# A minibinder for a dinitrogenase cofactor biosynthesis domain

The target is a dinitrogenase iron-molybdenum cofactor biosynthesis domain-containing protein from Heliomicrobium.

Target sequence: MKVLITSTGPSLDDQVDERFGRARWLLLVDTDSRTLLEALDNHRQVNAMQGSGIKVAEIAGEKGAEWVLTGFVGPKAFAALQAMDIRIGQGVKGTARQVVESFLRGDFTAAEAPNAESHW

Starting minibinder: DPLVDAFERSLRESGMPLSEETQVAWASAFRILVRLARRGDFRRFRRLLRFLMRDPQFRKLFRQFLRSIQ

Computed backbone of the complex, before any changes:
């Protein structure tokens, strides 16, 4: 299963970044093989454009992620993720590697509501 | 995509005081809407659009865009 984890760094040993839209790195992980498929720099741009929750949701959909695992998700990002049938694990902590192990144990229940204030 | 290009042009030419972050978000939202429409997922399309239309600035821009493609 493909999952997207928001991260402070580009490796599985880096911590979850608690902010969804403004996370430094987006890690695309195959949970079945426990492999990092891609590490995406979320503020990589020609002109220092900030990330947004809806943009990150679009990326998750394009990459075929079935879940996002992150800390806080605002209402607009939440709506975008739901529109693409992506499940949301929020309040997630630890390294991306620890999060993958927790996911495989079935420790996450899909969120039913956003847990942060609205951002555009 | 011509429709996405037209919407992004409407964003740039709107005359509205939109932050770069807002412009990025709304361009992404519109691309999601187009994806849903192309898949025939009109239920999710309408739900997302209705949510976005709660924002008066988005509503104004989206109406300007629709007029521009008539």

Nothing here has been measured: every structure and every effect on binding is a computed prediction.

## The binder's third helix

The first candidate makes the replacement F51V, which is predicted to leave binding about the same. In the binder's third helix, F51 lies across the target's P75, K76 and A79. The smaller valine reaches only A79, and a few contacts elsewhere drop away, so the aromatic ring appears dispensable. The starting design stays on as the incumbent, the best design so far.

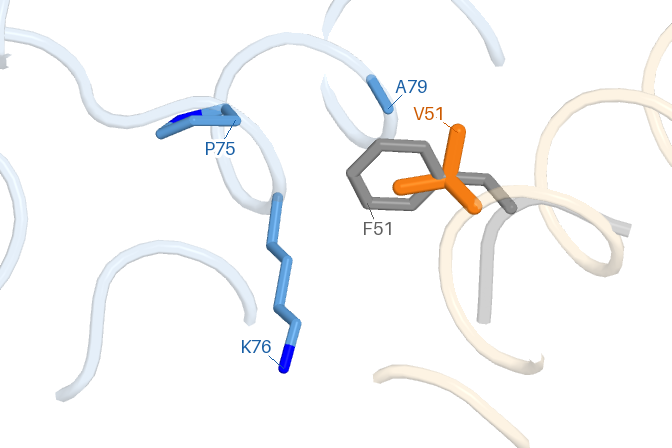
F51V beside the target's P75, K76 and A79, with the old side chain in gray, the new one in orange and target residues in blue. Only one of the repeated predictions is pictured each time, with dashes for its possible hydrogen bonds; the text counts only contacts that most of the models share.

R54A, in the same helix, is neither favored nor disfavored by the calculation. Neither the arginine nor the alanine holds a steady contact with the target, which probably explains why removing a long, charged side chain matters so little. The incumbent stays.

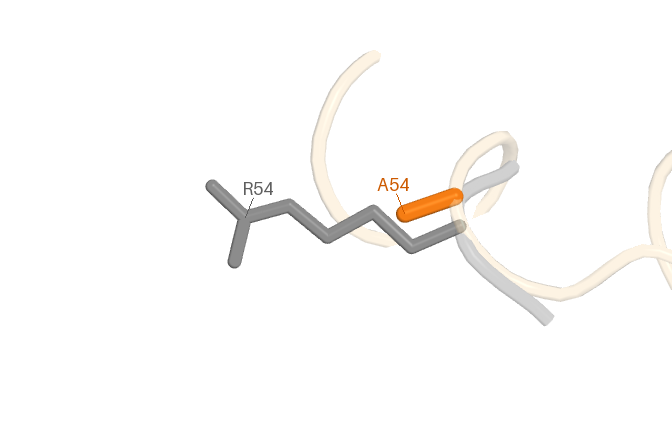
R54A, with no target residue near enough to be drawn.

## The polar residues of the second helix

Together, E21T and S28G are predicted to weaken binding sharply. In the incumbent, E21 forms a salt bridge with the target's R22 and touches its W120. The binder's S28 nestles against the target's I54, K55 and E58, hydrogen bonding to the glutamate. The candidate has no reliable placement on the target and is dropped. Glycine lacks the hydroxyl and tends to loosen helices, but either replacement could be responsible.

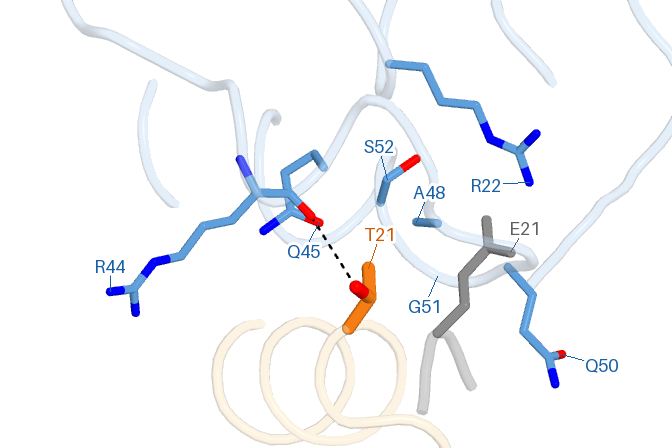
E21T, with target residues including R22, A48, Q50 and G51.

The calculation strongly disfavors the next pair, E21K and R31E. Each reverses the charge of a salt bridge partner: the binder's E21 pairs with the target's R22, and its R31 with the target's E58, despite the like charge of K55 nearby. Repulsion at either site is plausible, though the predicted complex is too uncertain to show it. Neither replacement is kept.

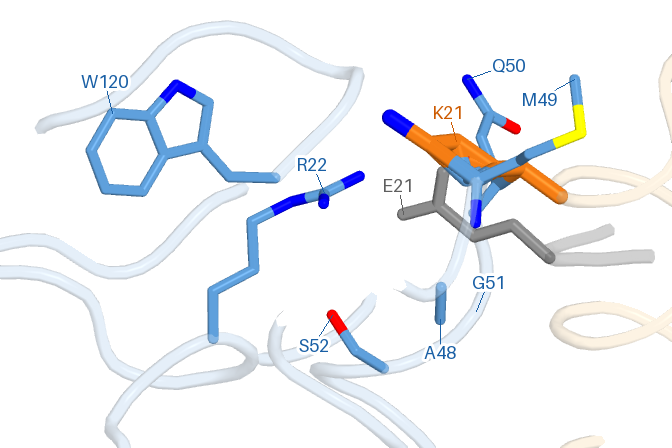
E21K, with target residues including R22, M49, Q50 and W120.

R35G leaves predicted binding essentially unchanged. Further along the second helix, R35 rests against the target's G61 and hydrogen bonds to its backbone, while glycine makes no lasting contact. That bond seems to be worth little, perhaps because a flexible arginine can be satisfied just as well by water. The incumbent keeps R35.

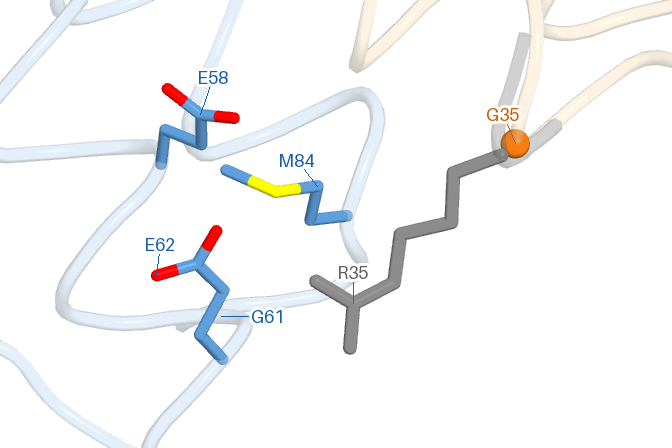
R35G near the target's E58, G61, E62 and M84.

## Around the target's A79, A83 and W120

A candidate combining F51Y and D55S is predicted to diminish binding greatly. Tyrosine preserves the ring's contacts with the target's P75, K76 and A79, but serine loses the hydrogen bond that D55, in a binder loop, makes to the target's W120. The binder's E21, A25 and W26 also lose touch with that tryptophan. Disruption around W120 is a reasonable suspect, although neither replacement is tested alone. Both are discarded.

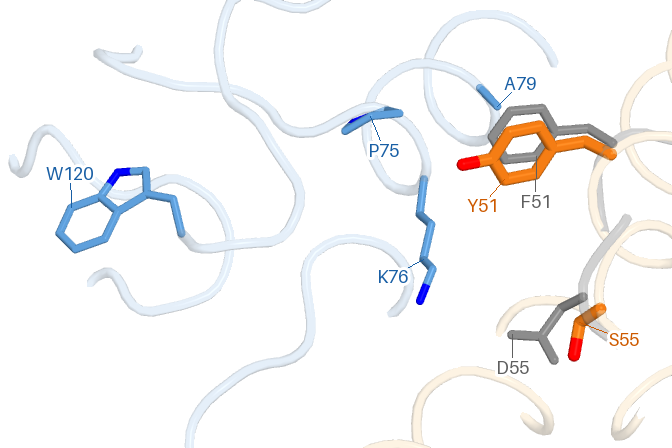
F51Y and D55S with the target's P75, K76, A79 and W120.

L36F with R44L is heavily disfavored by the calculation. In the incumbent, L36 from the second helix and R44 from the third both meet the target's A83, and R44 forms a salt bridge with its D85. The candidate adds bulk at one position and removes charge at the other, and no dependable binding arrangement emerges. The two effects cannot be separated, and the incumbent stands.

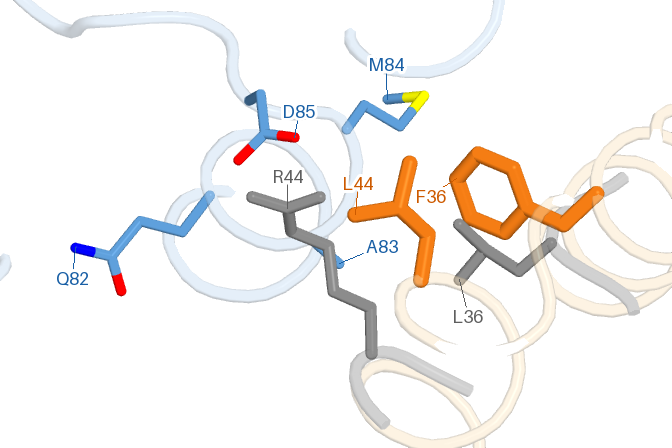
L36F and R44L near the target's Q82, A83, M84 and D85.

L48I is predicted to weaken binding by a wide margin. The third helix's L48 covers the target's A79 and A83, whereas isoleucine reaches only A83. The hydrogen bonds from the binder's R35 and D55 vanish too. Isoleucine has the same atoms as leucine but branches closer to the backbone, so this alanine patch seems sensitive to shape as well as hydrophobicity. Leucine stays.

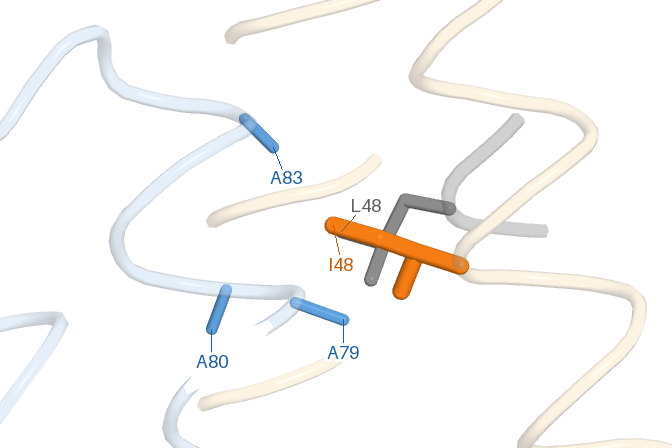
L48I against the target's A79, A80 and A83.

## Side-chain size along the second helix

With V24I, the predicted strength of binding hardly moves. The binder's V24 touches the target's M49 and K55, and isoleucine retains only K55. The position apparently has room for an extra carbon but gains nothing from it, so the incumbent is unchanged.

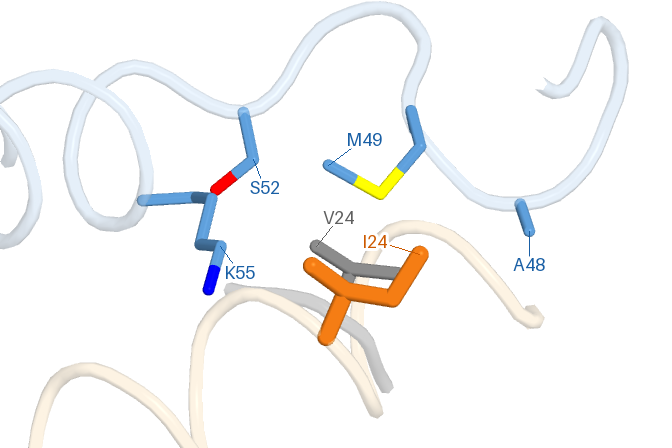
V24I near the target's A48, M49, S52 and K55.

For L36M, the calculation predicts a large loss of binding. Methionine keeps the leucine's contact with the target's A83 and adds M84, while the binder's D55 loses its hydrogen bond to the target's W120. The local contacts do not explain the drop, and the candidate is set aside. Touching more of the target does not guarantee a better prediction.

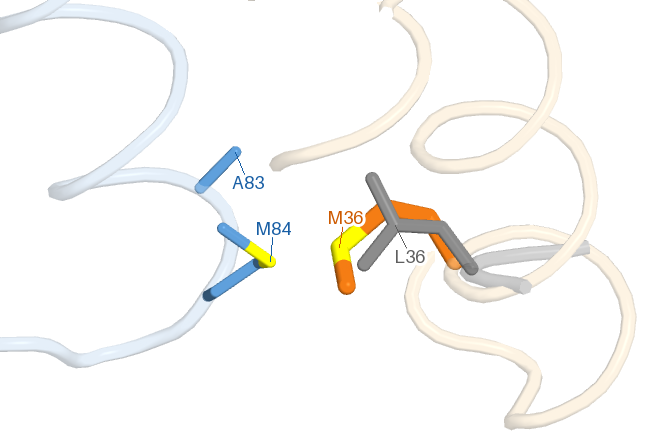
L36M beside the target's A83 and M84.

A25K is predicted to diminish binding severely. The binder's small A25 sits against the target's W120, but lysine meets the target's I54 instead. The binder's E21, W26 and L52 all part from W120, while its W26 and D55 pick up the target's K76, the latter through a salt bridge. A long, charged side chain probably leaves too little room for the tryptophan. Alanine is retained.

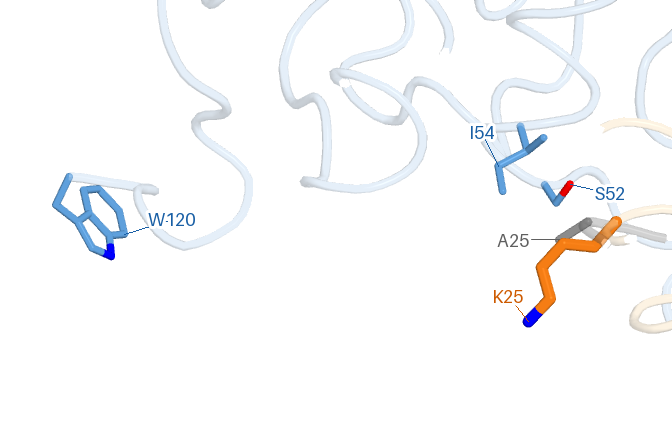
A25K with the target's S52, I54 and W120.

Pairing S28T with L48V is also strongly disfavored by the calculation, which cannot settle on a bound arrangement. Threonine adds a methyl where the binder's S28 fits against the target's I54, K55 and E58. Valine shortens the side chain covering the target's A79 and A83, and shares the early branch of the isoleucine tried there. Either could spoil the fit, and neither is carried forward.

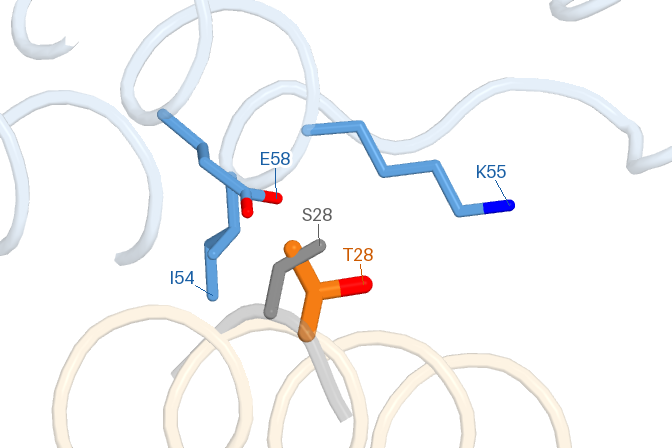
S28T among the target's I54, K55 and E58.

## The rim, near the target's D85 and Q50

R44Q is predicted to strengthen binding. Glutamine keeps the binder's contact with the target's A83 but gives up the arginine's salt bridge to D85. No new contact explains the gain. One possibility is that a neutral, polar residue sits more comfortably in this arginine-rich part of the binder. This candidate becomes the incumbent.

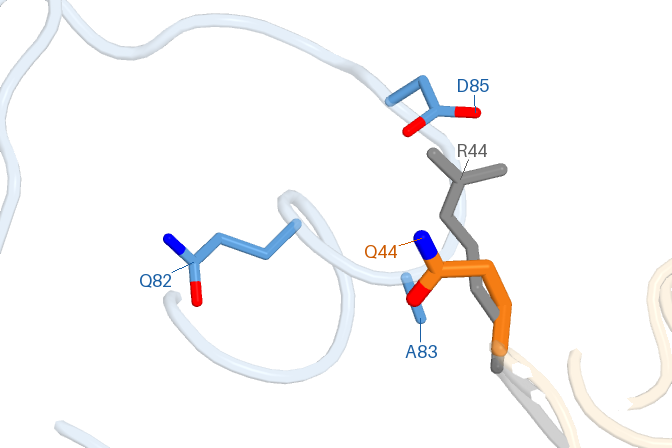
R44Q near the target's Q82, A83 and D85.

On that background, E21D with F42Y is predicted to weaken binding. The binder's E21 now touches the target's Q50 and G51 while pairing with R22. Aspartate loses the salt bridge, lying against the target's A48 and Q50 and hydrogen bonding to the backbone of M49. Binder position 42 has no steady target contact with either ring. New contacts appear elsewhere, but the binder's V24 and A29 leave the target's K55 and I54, respectively. The pair is not kept.

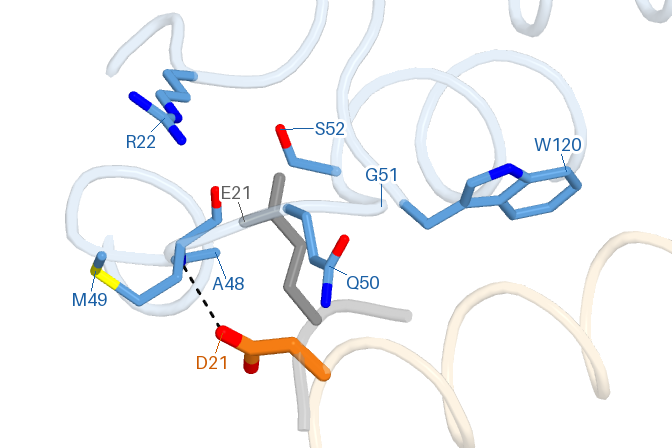
E21D, in the candidate that also carries F42Y, with target residues including R22, A48, M49 and Q50.

Taken alone, E21D is likewise disfavored by the calculation, so F42Y is not needed to explain the previous result. Aspartate again trades the target's R22 for A48 and the M49 backbone, and the binder's V24 again leaves the target's K55. In this incumbent, the shorter acid seems a poorer fit than glutamate, which stays.

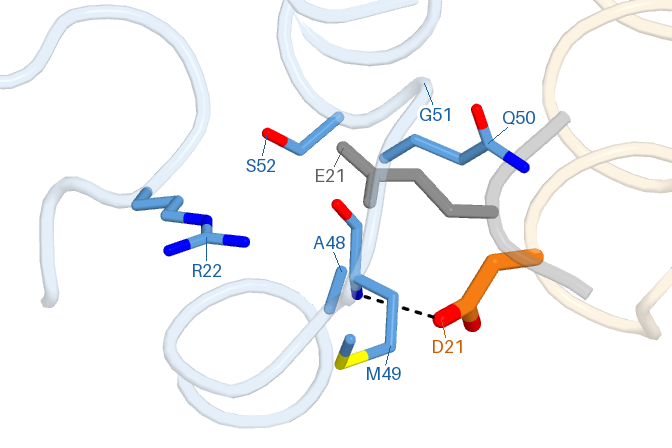
E21D near the target's R22, A48, M49 and Q50.

## The two binding helices and the target's helical face

R47D and F51V together are predicted to boost binding. Binder position 47 makes no steady target contact as arginine or aspartate. Valine lets go of the target's P75 but holds K76 and A79. Meanwhile, the binder's L48 extends to the target's A80, and F58 in the fourth helix reaches W120, suggesting a snugger seating. F51V was neutral in the starting design and R47D is never tested alone, so the credit belongs to the pair. Both join R44Q in the new incumbent.

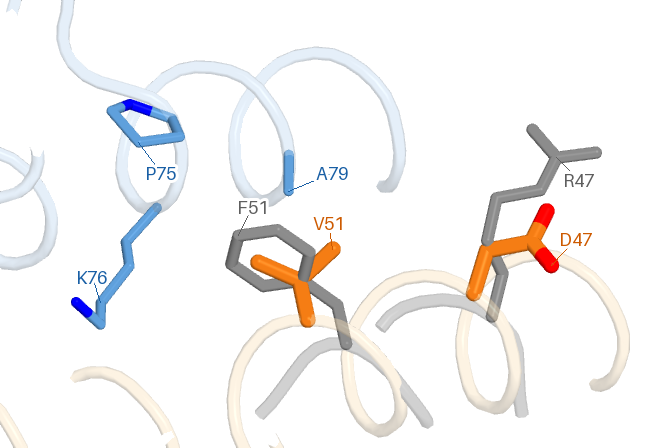
F51V and R47D, with the target's P75, K76 and A79.

The calculation disfavors I32E. In the second helix, I32 lies against the target's E58 and M84. Glutamate holds no steady contact, and the binder adopts a different position on the target. Swapping a hydrophobic side chain for a negative charge beside E58 probably makes the original arrangement costly. The incumbent keeps its isoleucine.

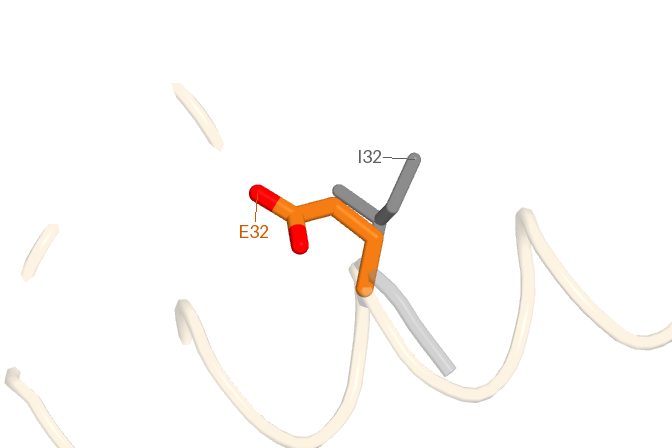
I32E, with the old binder laid onto the new pose and no target residue close enough to be drawn.

Combining E21D and A25G is predicted to neither strengthen nor weaken binding appreciably. This incumbent's E21 touches the target's Q50 without bridging to R22, which may make it easier to replace. Aspartate meets the target's A48 and hydrogen bonds to the backbones of M49 and Q50. Glycine gives up the alanine's contact with the target's W120 and only grazes G51 and I54. The binder's L52 and D55 also leave W120, while its W26 and D55 engage the target's K76. Gains and losses may cancel, and the incumbent stays.

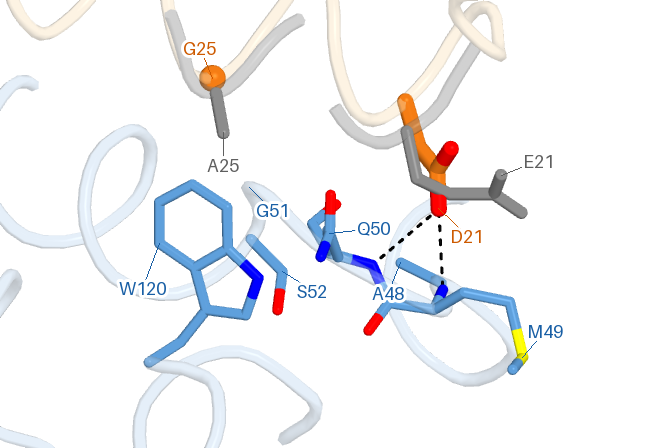
E21D and A25G with target residues including A48, M49, Q50 and W120.

## What this target wants

The best design overall carries R44Q, R47D and F51V. It is predicted to bind far more strongly than the starting design, with a confidently modelled interface.

Its sequence: DPLVDAFERSLRESGMPLSEETQVAWASAFRILVRLARRGDFRQFRDLLRVLMRDPQFRKLFRQFLRSIQ

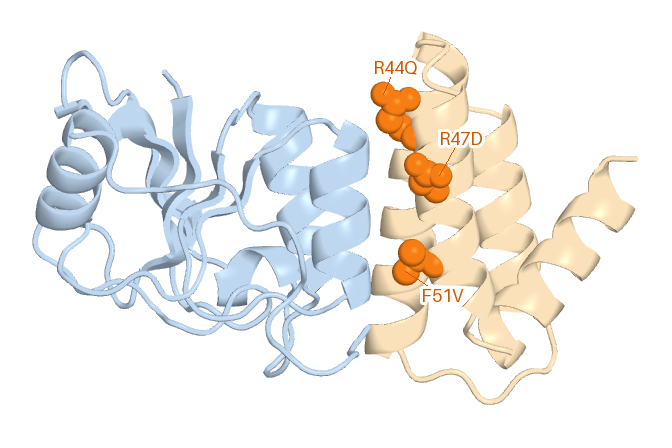
The whole complex, with the target in pale blue, the binder in pale orange and the side chains that differ from the start as orange spheres.

The predictions favor well-fitted hydrophobic side chains over the target's A79, A80, A83 and M84: leucine at binder positions 36 and 48, and isoleucine at 32. Even the conservative L36M and L48I are strongly disfavored, and a negative charge at 32 is also one to avoid.

In the best model, the binder's A25, W26, L52, D55 and F58 surround the target's W120. The predictions favor a small residue at 25 and strongly disfavor lysine. Several poor candidates lose contacts with W120, but so does a neutral one, so those contacts are not the whole explanation.

The target's E58 is met by a hydrogen bond from the binder's S28 and a salt bridge from its R31. Both look worth keeping, although they are changed only alongside other replacements. At binder position 21, the predictions lean toward glutamate.

Elsewhere, the calculation favors neutral glutamine over arginine at binder position 44, even at the cost of a salt bridge, and aspartate at 47 together with valine at 51. Positions 24, 35 and 54 tolerate the replacements tried, with no predicted gain.